# Fitting a minibinder to a thiol:disulfide interchange protein

Let's begin with a phenylalanine, its ring offered up by a helix. It belongs to our target, a thiol:disulfide interchange protein from unclassified Betaproteobacteria.

Here is the target: MNAILSNPNCPYCKRFEEDLAKLDDITVYILPWAVVKPESVRQAKAVWCSKDRVKAWNDLMFRRIEPQAPTDCDNPIEKIIEFGRNLGANSTPTWFVETGERYSGAMPLEEVRKLLDGASPPKR

And here is our starting minibinder, 86 residues long: GSVFLIVAFKTNNGGKSKQYRIDSDDSDSEILKTLKEFVSKVEKLKKNPDVKSVSIAVLGPDKKLFDKALKKLRSKFSKDEFIAIN

A model of the two together, with the target as the first chain:
Amino acid sequence: MNAILSNPNCPYCKRFEEDLAKLDDITVYILPWAVVKPESVRQAKAVWCSKDRVKAWNDLMFRRIEPQAPTDCDNPIEKIIEFGRNLGANSTPTWFVETGERYSGAMPLEEVRKLLDGASPPKR
Amino acid sequence: GSVFLIVAFKTNNGGKSKQYRIDSDDSDSEILKTLKEFVSKVEKLKKNPDVKSVSIAVLGPDKKLFDKALKKLRSKFSKDEFIAIN
Repeated sequence: MNAILSNPNCPYCKRFEEDLAKLDDITVYILPWAVVKPESVRQAKAVWCSKDRVKAWNDLMFRRIEPQAPTDCDNPIEKIIEFGRNLGANSTPTWFVETGERYSGAMPLEEVRKLLDGASPPKR
Repeated sequence: GSVFLIVAFKTNNGGKSKQYRIDSDDSDSEILKTLKEFVSKVEKLKKNPDVKSVSIAVLGPDKKLFDKALKKLRSKFSKDEFIAIN
């Protein structure tokens, strides 16, 4: 399992997620980290409140389709903001691997592959 | 499937995290041991005067295991103290 603090108004986040989608052997959890702009908060909440959160997120990130769901459902968006701050994240994307090691910024897939292979704990 | 439990915490020296993993292949005793270790770590961090803030997340695709982890967490922490994403 790998997790990314990602922002819908960050071009580096969009590019990084597009690149990661090319890998078919990893699972990536997107934590919408809606810092800085009220627009990011509204978008992240609307994605969360959508029937299909994955589709809504991908439509926003890759197709610039604004989510149409309301923003008033029970959602973790403010908790995710606090979580990222407690991690010490100061940029997007910020991501971490199964061992809990944290990385800042987008990077080439070749580099990502090396970090993922080195960080995967043996299941023996 | 797997479920991951993550505690993020802020000190004067910056933010840190620790991650715990439970798998559907683990025995019930192994799962309980890991959940108890996670709870103990969070409780110790909350008592540590150098720790300014603590956040908890539970992530993973395995619904049955996820619900088991949530049940343990809700017995020790309020719903407002953690993020849960399945």

That phenylalanine is the target's F83, and the binder's strands cover it with I6, A8, S55, A57 and I83. Every structure we discuss is computed, and every effect on binding is judged from a prediction of the interface rather than measured.

## S2K + K16S

Binder S2, on strand 1, has no steady partner; K16, on strand 2, grazes target N86 and L87. With both mutated, the modelled interaction gets stronger. K2 forms a salt bridge with target E98, and S16 makes a backbone-to-backbone hydrogen bond with target N86. Either could help, and we carry both forward.

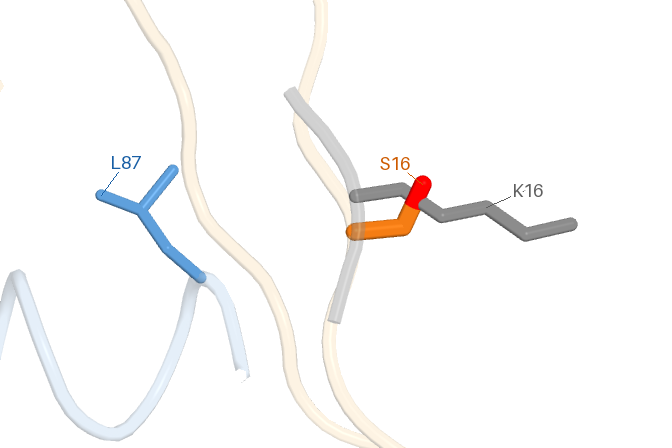
K16S near target L87, with the old side chain gray, the new one orange and the target blue. These views use one predicted model apiece and draw its polar contacts as dashes; a bond that most other predictions lack is treated as absent in the text.

## K10R + S53K + D80K

Binder K10 rests on target N86, S53 hydrogen-bonds to E82 and N86, and D80 brushes target K79. The three mutations are predicted to be tolerated, without gain, so we leave them behind. R10 bonds to target R85 and N86 while K53 loses the serine's bonds, perhaps an even trade.

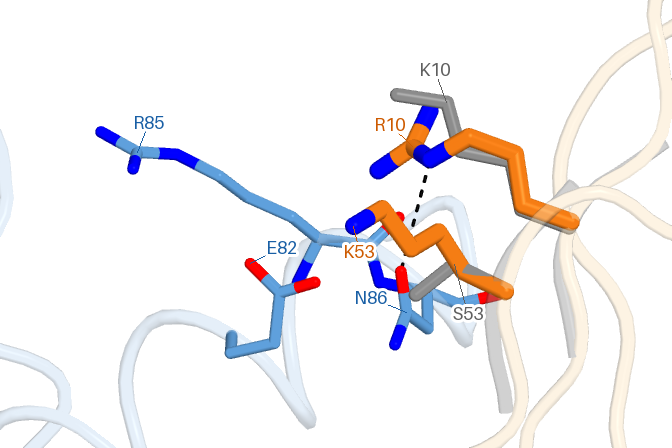
K10R and S53K with target E82, R85 and N86.

## I6Y + F9W

On binder strand 1, I6 lies against target F83 and F9 hardly reaches N86. This pair is predicted to be advantageous and joins the best design so far. Y6 spans target F83 and F96, while W9 stays peripheral. Aromatic packing is a plausible reason, though neither mutation is tested alone.

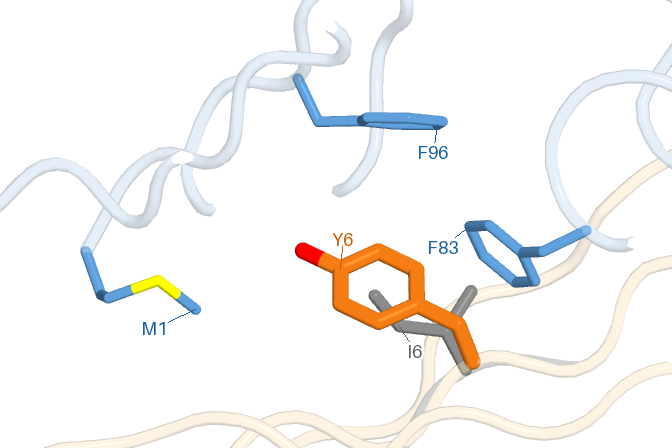
I6Y with target M1, F83 and F96.

## A57F + F82V

Now take binder A57, on strand 3 against target F83, and loop residue F82, which skims target K79. The modelled interaction gets much weaker. F57 reaches target L31 as well as F83, and V82 has no steady contact. The ring may be too bulky here, or the binder may miss F82.

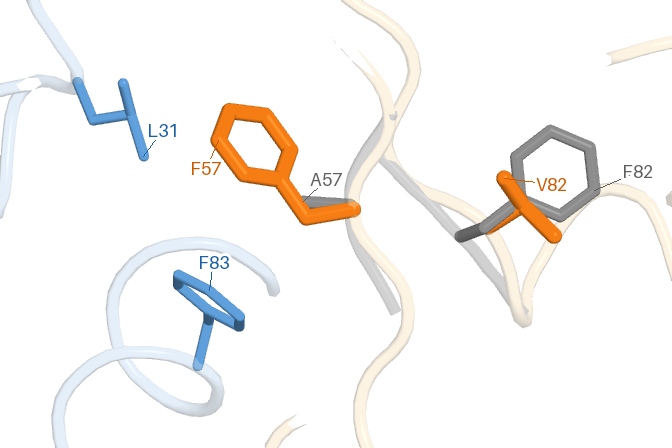
A57F and F82V with target L31 and F83.

## R21E + L59R + G60S

Binder R21 bonds to the backbone of target E98, L59 touches L31, and G60's backbone bonds to Y29. This variant is predicted to be severely damaging. Both bonds disappear, and R59 lies against target Y29. The lost bonds and a charge beside hydrophobic residues could each contribute.

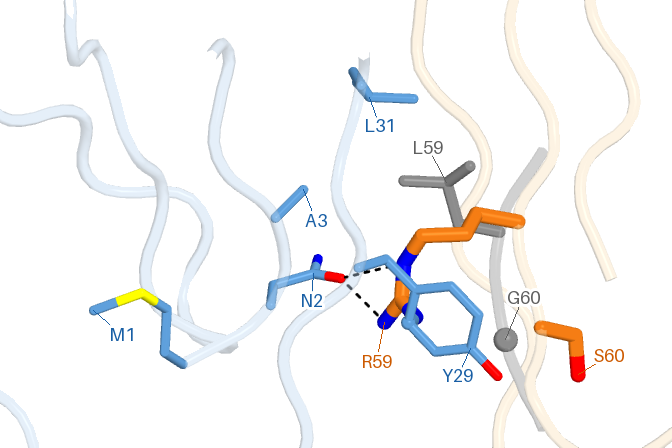
L59R and G60S with target M1, N2, A3, Y29 and L31.

## A8I + K10H + F82R

Binder A8 nestles among target F83, N86 and L87; K10 touches N86, and F82 grazes target K79. Here the modelled interaction weakens sharply. I8 keeps the same neighbours, but the binder shifts, and its S16 and Q19 lose bonds to the target backbone. Perhaps position 8 lacks room for isoleucine.

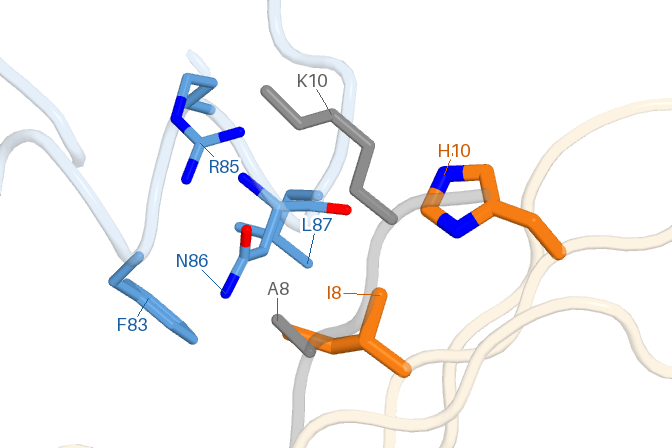
A8I and K10H with target F83, R85, N86 and L87.

## S16L + S53D

Both binder serines hydrogen-bond to target N86, and S53 also to E82. Replacing them is predicted to be damaging. L16 loses the backbone bond, while D53 keeps a bond to target N86 but brings its negative charge near E82, probably causing repulsion.

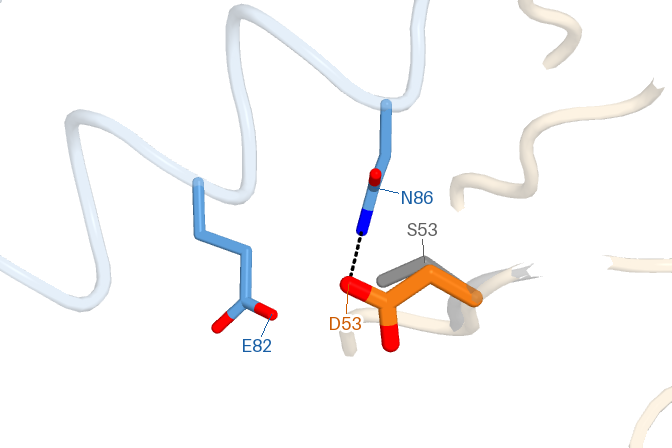
S53D with target E82 and N86.

## R21K + A57K

Lysines replace binder R21, bonded to target E98's backbone, and A57, which sits on F83. The modelled interaction becomes far weaker. The binder cannot be placed reliably, so we have no contacts to read. Burying a charge against target F83 is one possible cause.

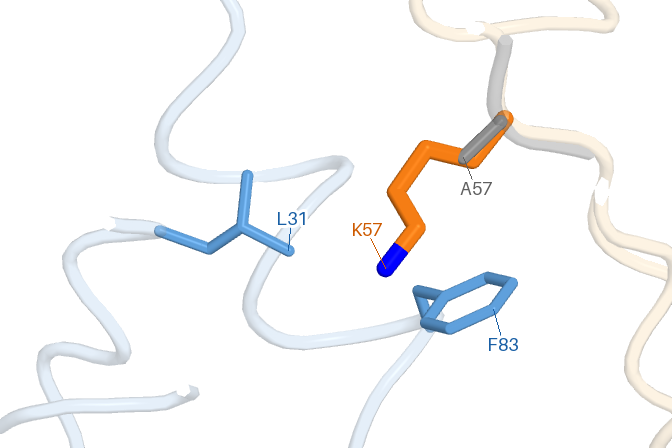
A57K with target L31 and F83.

## F4I + S16R + S55G

Binder F4 touches target M1 and E98, S16 pairs with target N86's backbone, and S55 lies on F83 while bonding to N86. The combination is predicted to be very damaging. R16 retains its bond, but I4 keeps only M1, and G55 nearly loses contact. Glycine may also loosen strand 3.

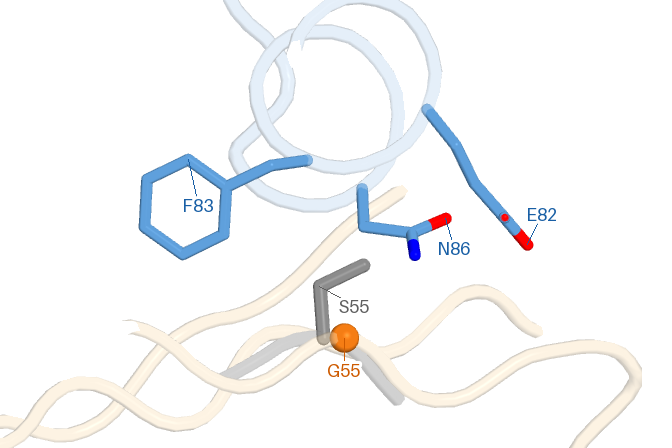
S55G with target E82, F83 and N86.

## D25E + A57G + N86G

Binder A57 meets target F83, while D25 and the binder's own N86 only brush target R124 and Y29, respectively. We get a much weaker modelled interaction. Neither E25 nor G57 holds a steady contact, and G86 stays marginal. Losing the methyl group against F83 seems a likely contributor.

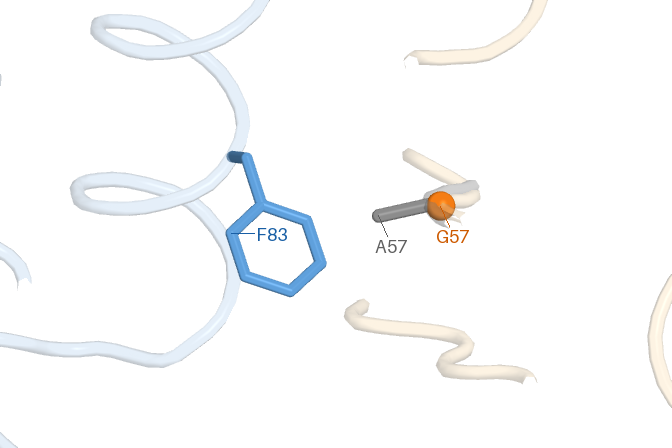
A57G with target F83.

## W9Y + K10R

Back on strand 1, binder W9 skims target N86 and K10 leans on it. The modelled interaction is essentially unchanged, so the best design so far stands. Y9 stays peripheral; R10 adds a salt bridge to target E82 and a bond to N86. The contacts don't explain why nothing is gained.

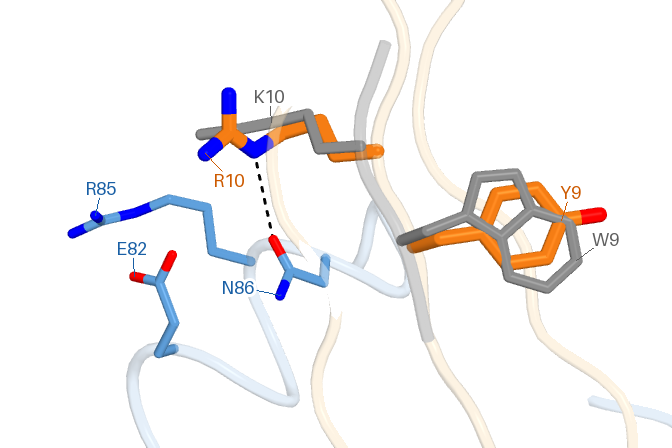
K10R and W9Y with target E82, R85 and N86.

## S17Y + A57L + P61K

Binder S17, on strand 2, hardly reaches target L87 and F96; A57 touches F83; and loop residue P61 grazes M1 and Y29. The modelled interaction strengthens, and we keep all three mutations.

Y17 lies against target L87, F96 and R102 and bonds to the backbone of G100 and R102. L57 spans target L31 and F83, perhaps fitting where a rigid ring would not. K61 touches target T27 and Y29, bonding to Y29 through its backbone. Fuller packing probably helps, but we cannot divide the credit.

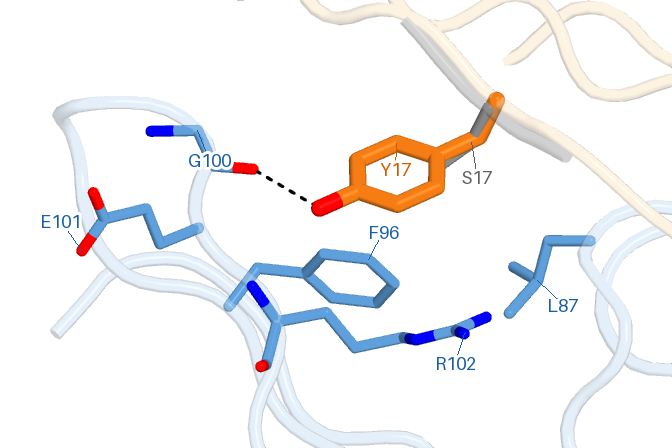
S17Y with target L87, F96, G100, E101 and R102.

## G15F + R21F + S55P

Binder G15 skims target N86 through G88, R21 bonds to the backbone of E98 and T99, and S55 touches F83 and bonds to N86. This set is predicted to be damaging. F15 and P55 gain packing, and F21 turns to target R124, but those hydrogen bonds go, as does binder K2's salt bridge. The packing apparently fails to compensate, and proline generally suits strands poorly.

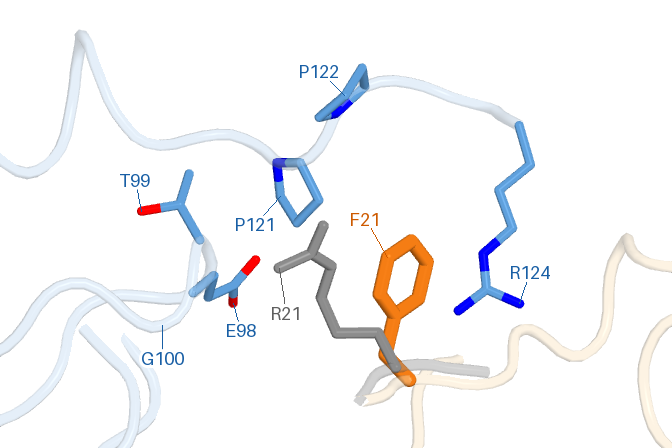
R21F with target E98, T99, G100 and R124.

## K10N + G60K

Binder K10 rests on target N86, and G60 bonds through its backbone to Y29. The modelled interaction weakens. Both contacts survive, yet binder Q19 and R21 lose bonds to the target backbone. The local contacts offer no clear explanation.

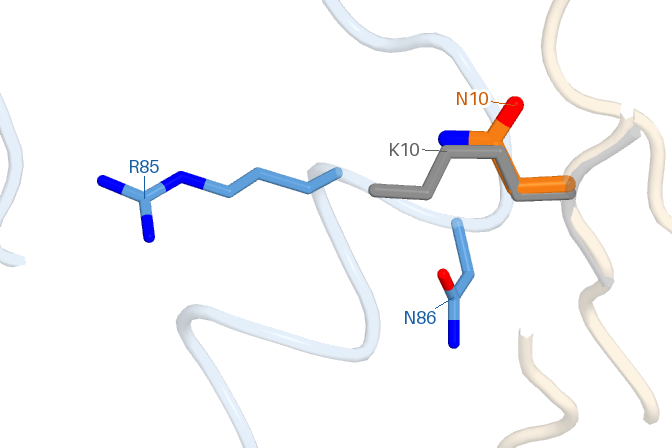
K10N with target R85 and N86.

## W9K + L59R

Binder W9 only brushes target N86, while L59 now sits against Y29. Making both positive is predicted to be highly damaging. Their contacts persist, but binder Y6 loses target F96, and Q19 and R21 lose bonds. Both variants containing R59 fare badly, suggesting that charge is unwelcome there, though K9 could also disturb the fold.

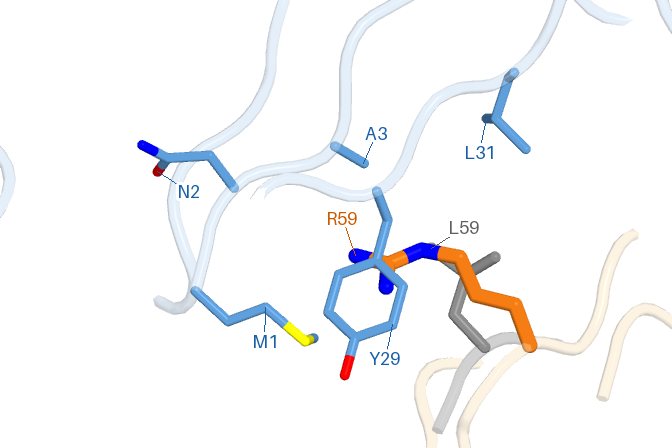
L59R with target M1, N2, A3, Y29 and L31.

## A8L + G15A + K61R

Binder A8 faces target F83, N86 and L87, G15 hovers near L87, and K61 holds T27 and Y29. The modelled interaction gets far weaker. L8 and R61 keep those partners and A15 settles on L87, but binder Y6 loses target F83 and S16 loses its backbone bond. Again we suspect crowding at position 8.

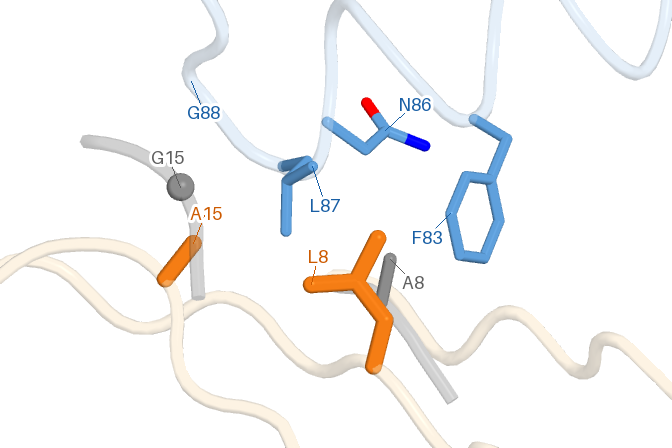
A8L and G15A with target F83, N86, L87 and G88.

## K10L + I83A

Binder K10 touches target N86, and I83, on strand 4, covers target P76, K79 and I80. These mutations are predicted to be tolerated, though we don't keep them. L10 retains its partner, and A83 retains only target K79. New bonds from the binder's backbone to that lysine may offset the lost packing.

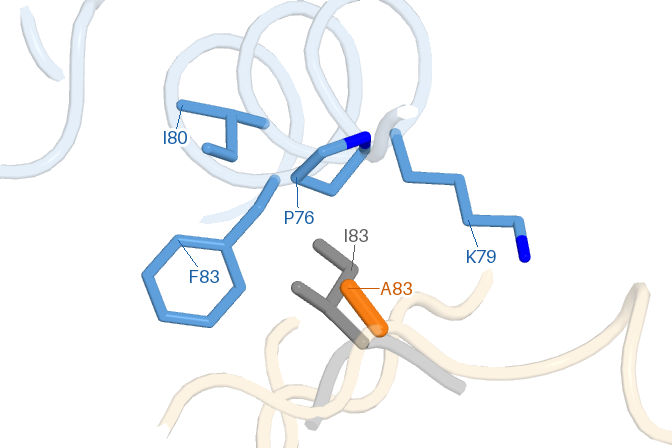
I83A with target P76, K79, I80 and F83.

## F4S + D80A

Binder F4 leans on target E98, and D80's backbone bonds to target K79. The modelled interaction holds about level, and the best design so far stays. S4 has no steady partner, while A80 keeps the bond. Neither original side chain appears essential.

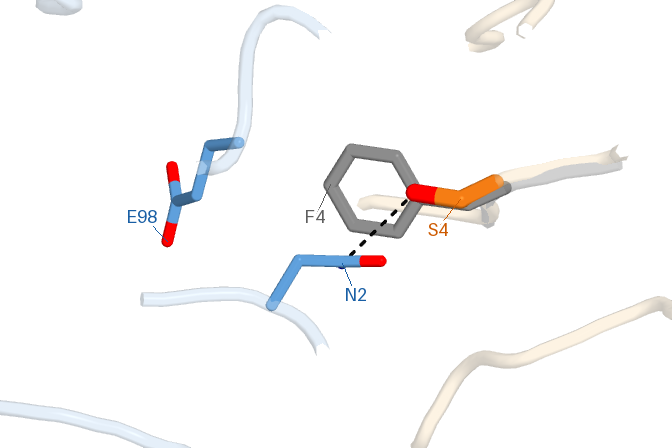
F4S with target N2 and E98.

## Y17M + Q19N + L59F

Binder Y17 bonds to the target backbone at G100 and R102, Q19 does so at V97, E98 and G100, and L59 touches Y29. This variant is predicted to be damaging. M17 and N19 keep some packing but lose those bonds, while F59 adds target N2 and A3. Methionine lacks the hydroxyl, and asparagine is probably too short.

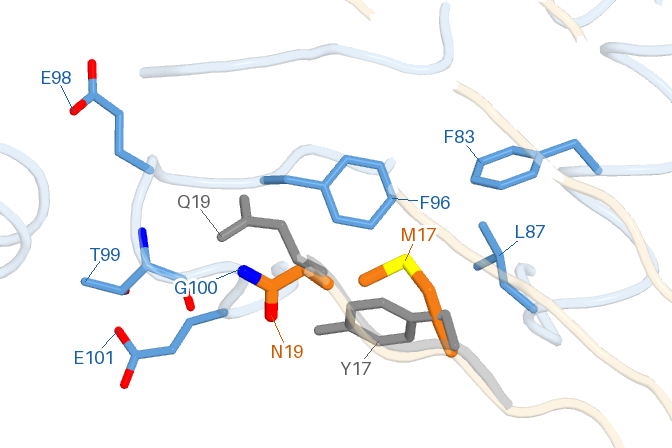
Y17M and Q19N with target residues including L87, F96, E98 and G100.

## What this target wants

The best design overall carries S2K + I6Y + F9W + K16S + S17Y + A57L + P61K. Its modelled interaction is much stronger than the starting design's, and its interface is confidently predicted.

Its sequence is: GKVFLYVAWKTNNGGSYKQYRIDSDDSDSEILKTLKEFVSKVEKLKKNPDVKSVSILVLGKDKKLFDKALKKLRSKFSKDEFIAIN

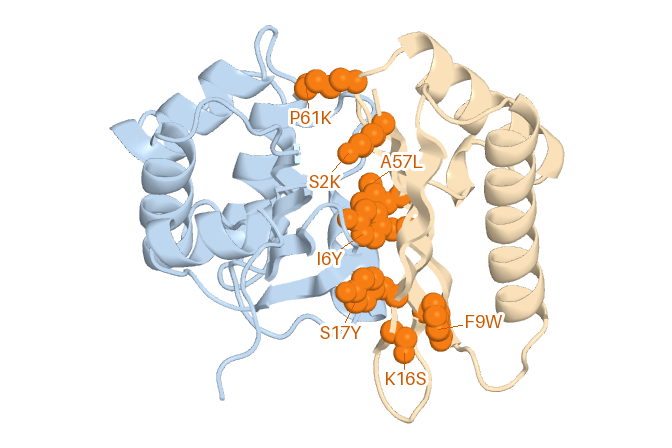
The final complex, target pale blue and binder pale orange, with side chains that differ from the start as orange spheres.

So what do the predictions favor? Around target F83 and F96, they favor a fitted, largely hydrophobic cover: tyrosines at binder positions 6 and 17, a small alanine at 8, and leucine at 57. Nearby, binder L59 and I85 rest on target Y29 and W48.

They also favor hydrogen bonds around that cover. Binder Y17, Q19 and R21 reach the target backbone between V97 and R102, serines 16, 53 and 55 hold target N86, and the backbone at 60 and 61 holds target Y29. Binder K2 complements the charge of target E98, while positions 4, 10, 80 and 83 allow some latitude.

The predictions disfavor variants with bulk at binder position 8; glycine, lysine or phenylalanine at 57; arginine at 59; glycine or proline at 55; or an acid beside target E82. Because the mutations always come in groups, each of these preferences remains an inference.